The starting design is a 76-residue helical minibinder set against a single-stranded DNA-binding protein from Flavobacteriia. All structures and outcomes here come from computer prediction, with nothing measured in the laboratory.

Target sequence: MKVQQMNHVNLIGQMSSAPTFVELDGGKRIARFSLSTKESYLDDEGNTKNAKNWHKVTAWGKWVPVLEQLGAKGQALAIEGRLRSRFYNANGKRQSFTEIEINDLVIL

Starting design: NVLSEAFSEEEYRREFDLVLALLESLRREYPGSLTPEKIRRLLRMFARVDFGALGATPEQIEAVAREVVAEWERRQ

This is the structural model for those sequences.
């Protein structure tokens, strides 16, 4: 059986900043925020260590008013979405970053 | 039987139980903040991810999500 191509992300974490809102051409609005996740693991000596990661998240449509009303630094969320590559020019060089585009979001 | 075409009975049972266990972990971490409606949405979200990873189709995922929610409701 061949492996299907797949692009699915599920994270449970906290907003590391209040969301920002951008209006695009045609009146379309997006919300952007950073979501932090913490992970605990045991090192080779059995000691507990922690890792923290930050994830750029973008939301559209019906999620925008939800985030306007309830989004705040420290707010816990469960999100489902997909990874998207974004490209931009900075200092004469083409740059890229990865963001998560929301499919579903639940305020915890 | 649409569910048996995507994954084995052992894979189904394993992921099903993991989805319920994840929800219980969240209820302990966020006591008092998870309404039944939020819980149903979380169960469907987790089912989409876990069973999507097994290659389930959208129709199979919907069927599984209904079963996970129904099982959680029976346990209440």
């Amino acid at each position: 059986m061949k492996v299907q191509q797949m692009n699915h992300v599920n994270l449970i974490g906290q907003m590391s900043s209040a969301p920002t809102f951008v209006e695009l051409d045609g009146g379309k609005r997006i919300a952007r925020f950073s979501l932090s996740t913490k992970e605990s693991y045991l090192d080779d000596e059995g000691n507990t260590k922690n890792a923290k990661n930050w994830h750029k998240v973008t939301a559209w449509g019906k999620w925008v008013p939800v985030l306007e009303q309830l989004g705040a630094k420290g707010q816990a969320l469960a999100i489902e979405g997909r990874l998207r590559s974004r490209f931009y020019n900075a200092n004469g060089k083409r740059q890229s970053f990865t963001e998560i585009e929301i499919n579903d979001l639940v305020i915890l | 039987n649409v569910l048996s075409e995507a994954f084995s009975e052992e894979e189904y049972r394993r992921e099903f139980d993991l989805v319920l266990a994840l929800l219980e972990s969240l209820r302990r971490e966020y006591p008092g903040s998870l309404t039944p409606e939020k819980i149903r949405r979380l169960l469907r979200m987790f089912a989409r991810v876990d069973f999507g990873a097994l290659g389930a189709t959208p129709e199979q995922i919907e069927a599984v999500a209904r079963e996970v929610v129904a099982e959680w409701e029976r346990r209440q």

The binder lies against the target's strands, mainly through helix 3. There, K38, R41, L42, M45, F46, R48 and V49 face a surface that includes the nonpolar target residues I12, A78 and V106 and the acidic E80 and D104. Binder L22, L26 and Y30 in helix 2, with S33 and L34 in the following loop, cover target I12, A76 and the terminal L108. Each design below is made from and compared with the baseline, the best design up to that point.

Design 1 combines R41W, M45L and G55Y, and ranks far worse. Binder R41 normally forms a salt bridge with target D104 and a hydrogen bond to the target L105 backbone, while M45 lies across target A78, I79, E80, D104 and L105. Tryptophan lacks the charge, and branched leucine may fit less well than flexible methionine. Loop residue G55 had no lasting contact. The variant cannot be placed reliably, so its own contacts are unknown.

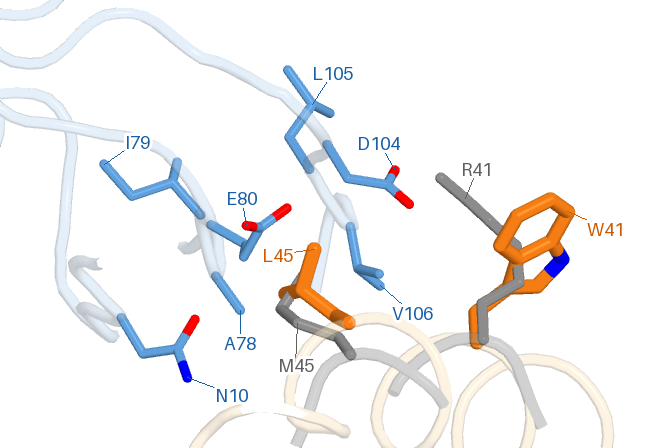
M45L and R41W near target E80, D104 and L105, with old side chains in gray, new ones in orange and target residues in blue. Throughout, dashed lines are the polar contacts of just the one model drawn; the text goes by what most predictions agree on, which may be fewer bonds.

Design 2 carries S8T, Y30F and V68L, and predicted binding is improved. Only position 30 touches the target, and phenylalanine rests against target A76 and L108 as tyrosine did. Dropping the hydroxyl may suit this nonpolar patch, but the substitutions in the loop (S8T) and helix 4 (V68L) could also contribute. All three enter the baseline, in which binder V49 meets target H8 and N10 instead of N10 and E80.

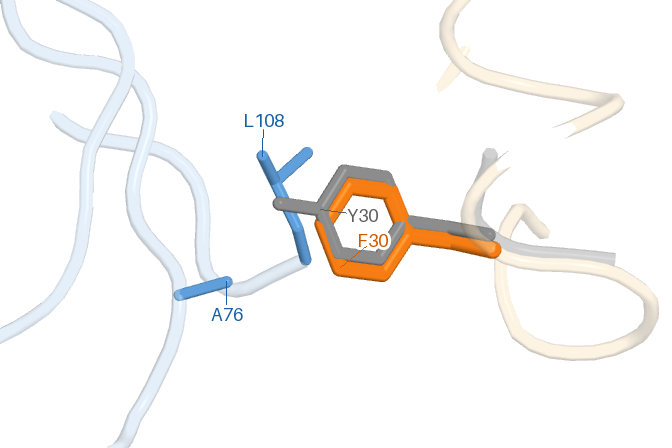
Y30F beside target A76 and L108.

With K38E, M45Q and V49I, design 3 is computed to be strongly unfavorable and has no dependable bound structure. Binder K38 lay along target V106 and hydrogen-bonded to the I107 backbone. Glutamate cannot donate such a bond from its side chain, and brings negative charge toward an acidic surface. Glutamine makes position 45 polar, while isoleucine adds bulk beside target H8 and N10.

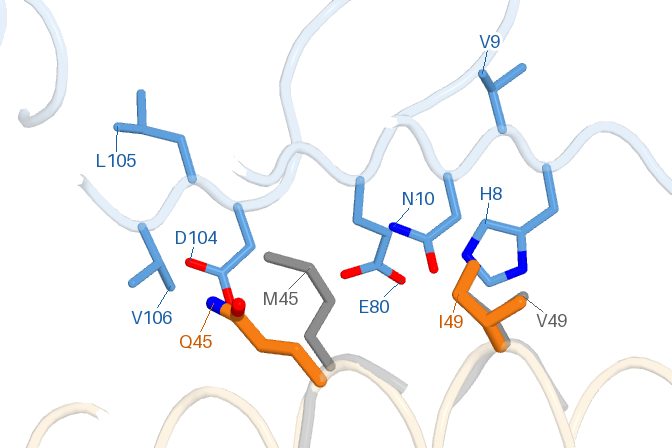
M45Q and V49I laid onto the earlier design's pose, near target H8, N10, E80 and D104.

Design 4 pairs M45L with F46N, and the modelled interaction gets much weaker. The binder's F46 ring covered target I12, a hydrophobic contact that a small amide is unlikely to replace. The neighboring methionine is lost too, and the prediction leaves the binder's position uncertain.

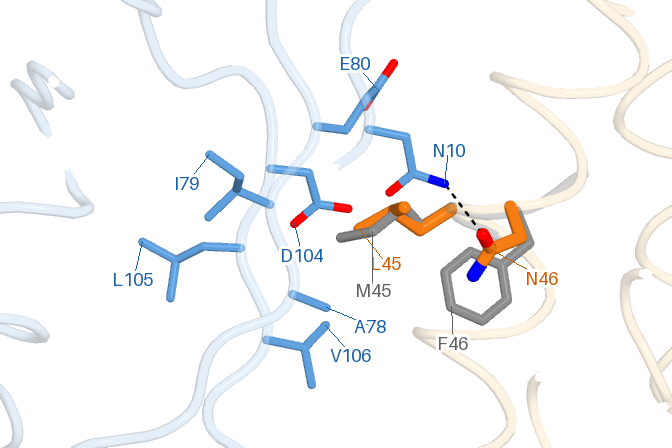
M45L and F46N near target N10, A78, E80 and D104.

F30I, L42F and M45L give design 5, whose predicted binding is sharply reduced. All three positions stay hydrophobic, yet no convincing complex emerges. Binder L42 sat against target V106 and L108, and F30 against target A76 and L108. The result suggests that shape matters as well as hydrophobicity at one or more of these sites.

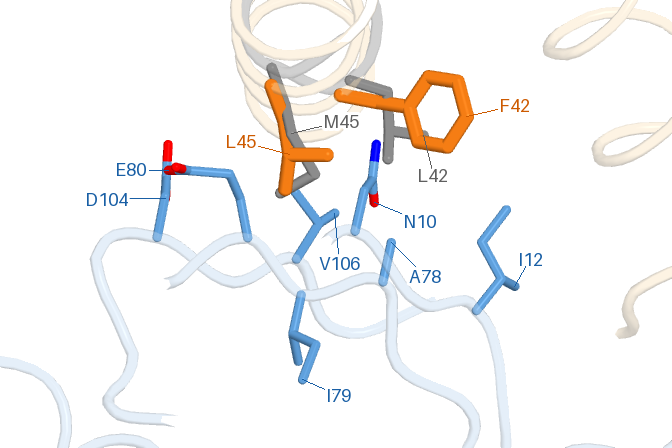
M45L and L42F near target I12, A78 and V106.

Design 6, with R41M and A53G, ranks worse. Methionine keeps the contact with target V106 but loses both the salt bridge to D104 and the hydrogen bond to the L105 backbone. Binder L34 also leaves target L108. Position 53 only grazes target M6 either way, so the missing polar bonds are the likelier cause, although glycine may also loosen helix 3.

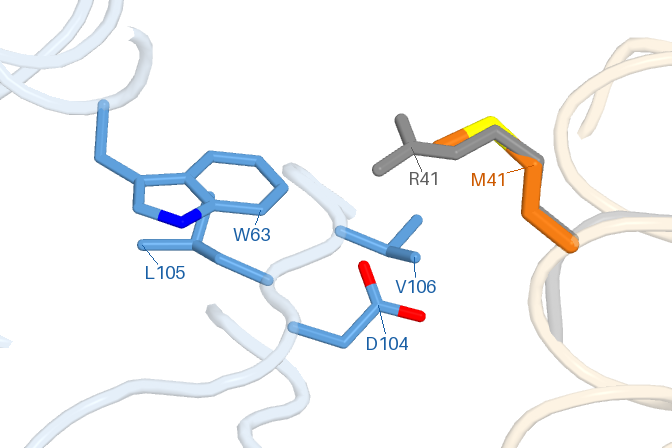
R41M among target W63, D104, L105 and V106.

For design 7, L22K and R48Y, predicted binding is reduced. Lysine gives up leucine's contact with target I12, and tyrosine lies against target H8 in place of arginine's salt bridges to E80 and D104. The interface rearranges: binder L26 moves from target I12 to L108, R44 pairs with target E80, and P58 reaches target M6. Binder L34 and M45 lose target L108 and L105, respectively. The new contacts apparently do not repay the losses.

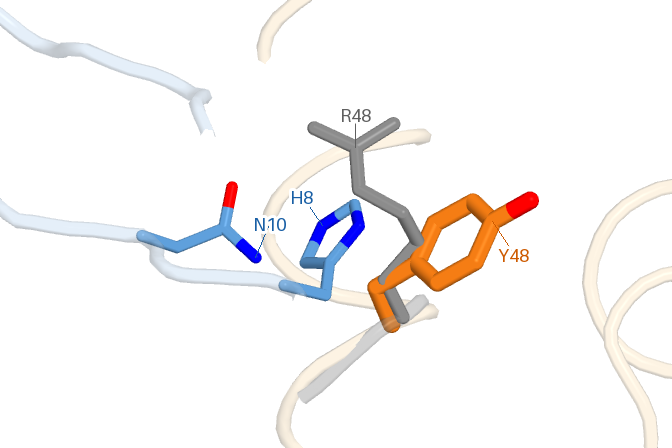
R48Y near target H8 and N10, with the old binder laid onto the new pose.

Design 8 introduces L26F, L34Y and R41K, and is computed to be highly unfavorable, with no trustworthy placement. Aromatic rings replace the leucines that met target I12 and L108, possibly crowding them. Lysine keeps the charge at position 41, but its shorter side chain may not engage target D104 and the L105 backbone together.

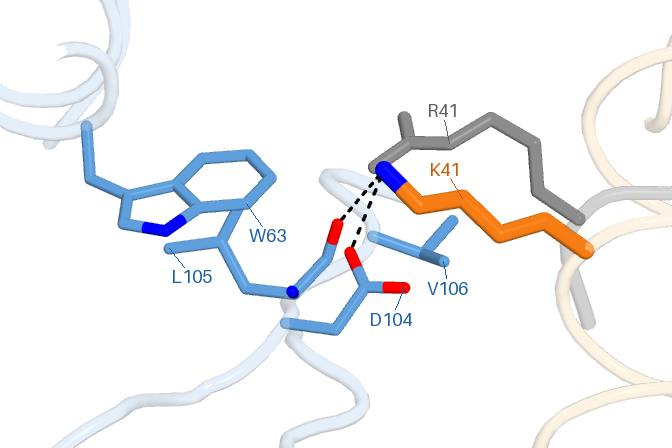
R41K near target D104, L105 and V106.

The modelled interaction gets far weaker in design 9, which has R41E and F46L. Glutamate loses arginine's bonds to target D104 and L105, only brushes V106, and is probably repelled by D104. Leucine no longer covers target I12 and just skims N10. Binder K38 and L42 also come away from target V106, and L42 from L108, so the loss spreads along helix 3.

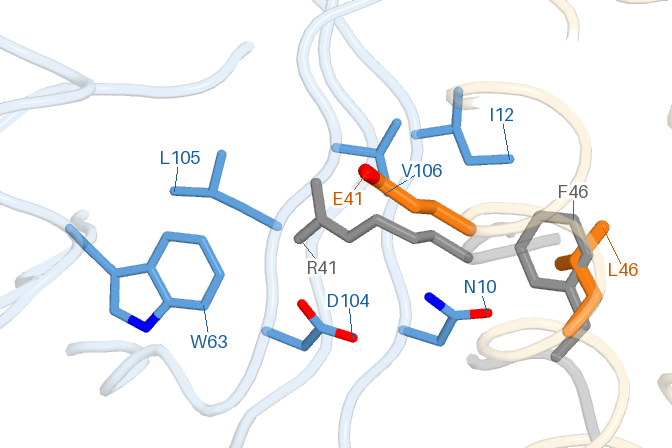
R41E and F46L near target N10, I12, D104 and V106.

Design 10 makes R41Y and R48Y, and ranks much worse. These arginines supplied the baseline's salt bridges to target E80 and D104. Tyrosine can form hydrogen bonds but cannot balance the acids' charge, which may explain why the binder finds no well-defined position.

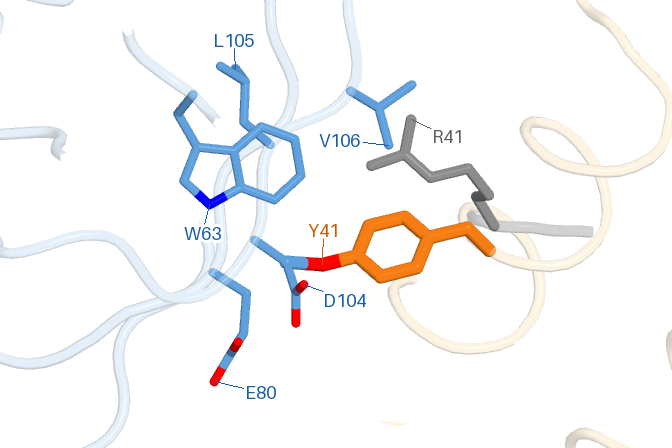
R41Y near target E80, D104, L105 and V106.

With L34M, L42Q and F46V in design 11, predicted binding is greatly reduced and the bound arrangement is uncertain. Glutamine puts a polar group where leucine met target V106 and L108, and valine may be too short to reach target I12. Methionine is a milder change to the loop's contact with target L108.

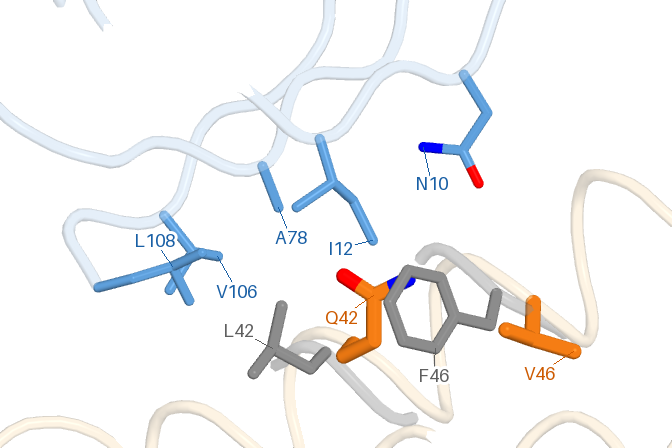
L42Q and F46V laid onto the earlier design's pose, near target I12, V106 and L108.

Design 12 carries S33T and A63E, and predicted binding is essentially unchanged. Threonine retains a hydroxyl and, like serine, hydrogen-bonds to the backbone of target L108. Binder position 63, in helix 4, stays off the interface. Neither substitution is carried forward.

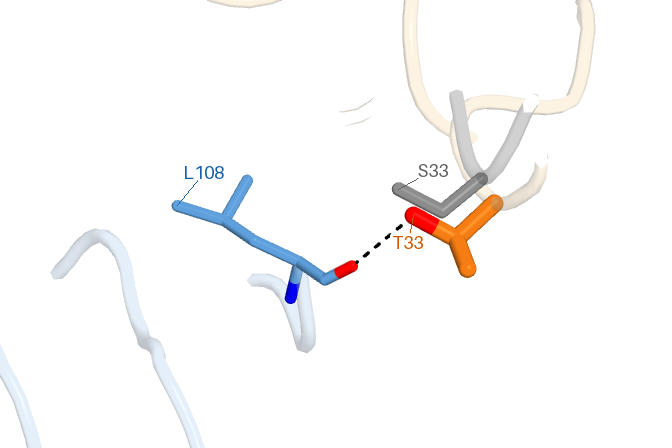
S33T beside target L108.

K38R, R41F and R48K make design 13 rank far below the baseline, without a reliable complex. Positions 38 and 48 remain positive but change in reach and bonding geometry. Phenylalanine at 41 can supply neither the salt bridge to target D104 nor the side-chain hydrogen bond to L105, making it a plausible culprit, though its effect is not isolated.

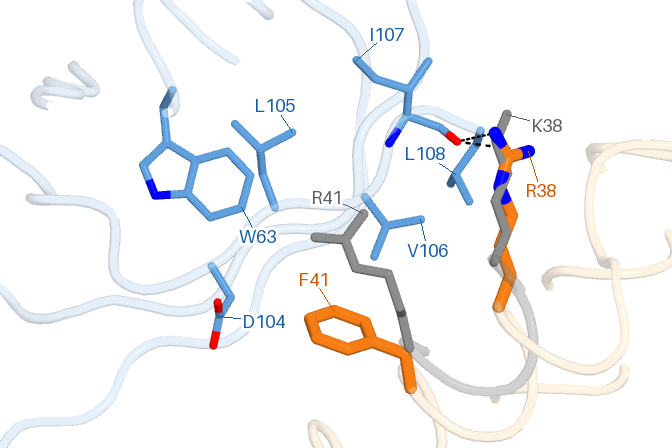
R41F and K38R near target D104, L105, V106 and I107.

Design 14 joins L42F and M45Q, and is computed to be very unfavorable. A larger ring replaces the leucine on target V106 and L108, and an amide replaces the methionine that spanned the strands around target A78 and L105. Crowding, added polarity or both may be responsible; the model is too uncertain to show which.

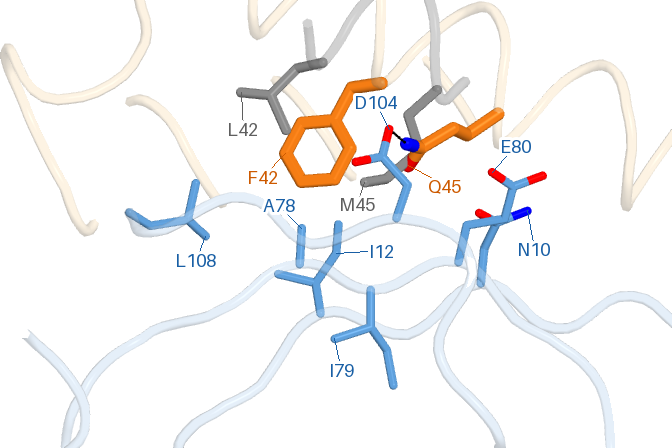
M45Q and L42F near target I12, A78, E80 and D104.

In design 15, S33F, R41K and M45N, the modelled interaction gets much weaker and no clear placement survives. Phenylalanine removes the hydroxyl suited to bonding with the target L108 backbone, and lysine lacks arginine's forked bonding group. Asparagine is probably too short and polar to cover methionine's broad footprint.

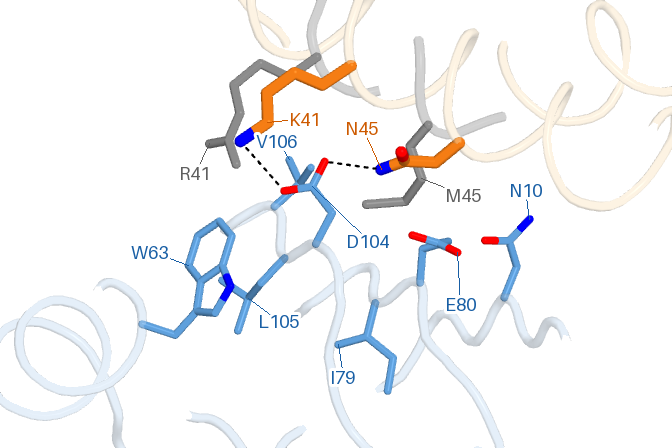
M45N and R41K near target E80, D104, L105 and V106.

Design 16 has L26F and V49N, and its predicted binding is heavily reduced. Binder L26 touched target I12, and V49 lay against target H8 and N10. Phenylalanine may overfill the first site, while asparagine trades a compact nonpolar surface for an amide that is also poor at supporting a helix. The variant's own contacts cannot be established.

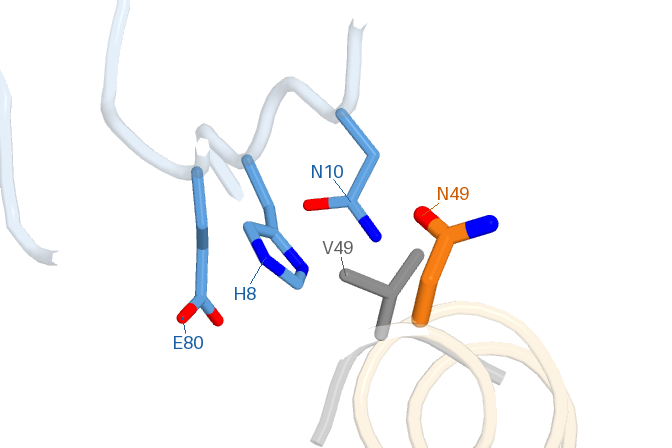
V49N near target H8, N10 and E80.

Design 17, combining L42F, V49L and A53V, ranks far worse. The phenylalanine meets target I12 and A78 instead of V106 and L108, L49 keeps target N10 but loses H8, and V53 still barely reaches target M6. Binder R41 gains contact with target W63, but L34 loses target L108 and R48 no longer lies against target E80. The larger side chains seem to disturb how helix 3 sits.

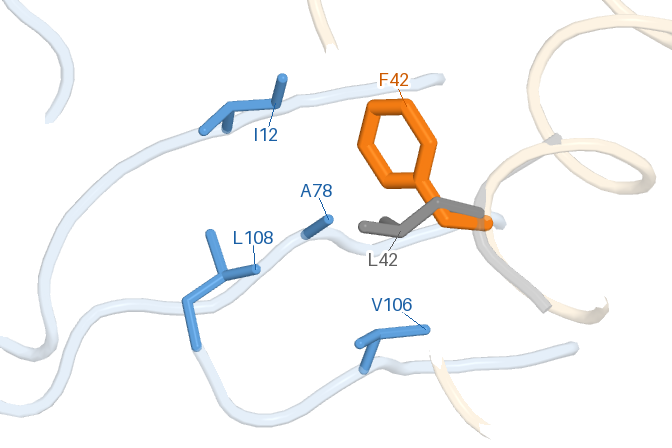
L42F among target I12, A78, V106 and L108.

Design 18 introduces V19I and P31G, and is computed to be favorable. Neither position holds a contact with the target before or after, so contacts do not explain the gain. Isoleucine might firm up helix 2, or glycine might relax the loop leading to binder S33 and L34. Both substitutions join the baseline.

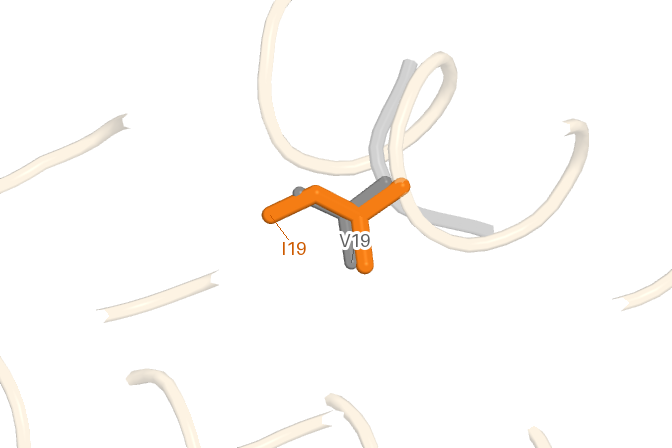
V19I, with no target residue close enough to be drawn.

With E5G and Y12F, design 19 ranks about level with the baseline. These binder positions, in helices 1 and 2, remain clear of the target, which is consistent with the lack of effect. The baseline is retained.

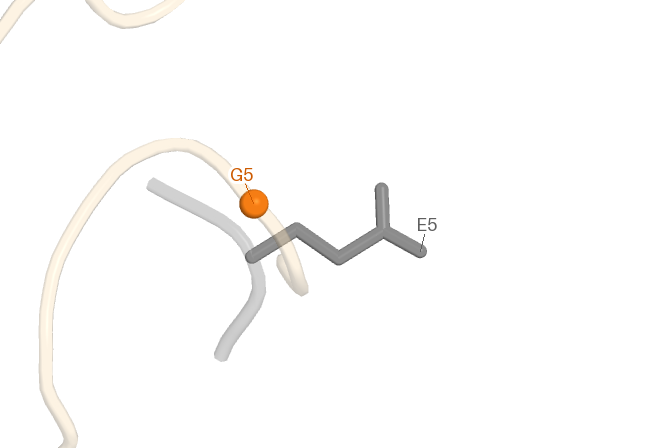
E5G, with no target residue near enough to appear.

The best design overall is design 18, which carries S8T, V19I, Y30F, P31G and V68L. It ranks far better than the start, and its interface is predicted with confidence. The original contacts are largely preserved, with binder F46 now also touching target N10, and V49 meeting target H8 rather than E80.

Final design: NVLSEAFTEEEYRREFDLILALLESLRREFGGSLTPEKIRRLLRMFARVDFGALGATPEQIEAVARELVAEWERRQ

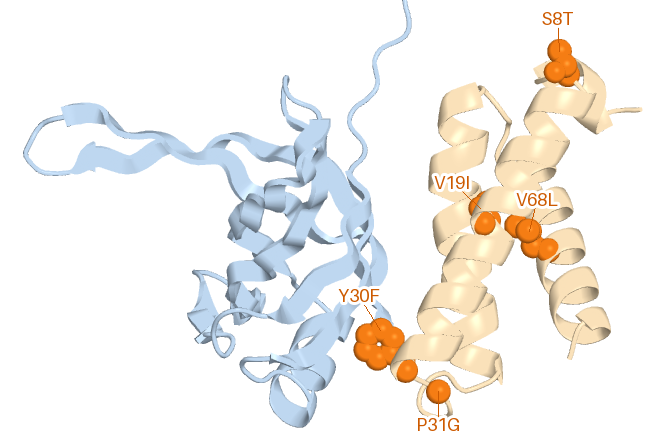
The whole final complex, with the target pale blue, the binder pale orange and side chains that differ from the start as orange spheres.

The predictions favor a binder that matches this target's nonpolar patches closely and meets its acids with positive charge. That means arginine at binder position 41, for target D104 and the L105 backbone, and at 48, for target E80 and D104. Between them, a flexible methionine at 45 spans the strands, flanked by leucine at 42 on target V106 and L108, phenylalanine at 46 on target I12 and N10, and a compact valine at 49. Around this center, the favored side chains are leucines at 22, 26 and 34, phenylalanine at 30, lysine at 38 for the target I107 backbone, and serine or threonine at 33 for the target L108 backbone.

The predictions argue against removing the arginines, placing acids near target D104, making the hydrophobic contacts polar, or enlarging positions 26, 42 and 49. Even conservative swaps such as R41K and M45L appear only in designs that rank far worse. Because substitutions always came in groups, these preferences are inferences rather than single-residue effects. The computed gains come from designs that leave helix 3 intact and make small changes at the rim of the interface or away from it.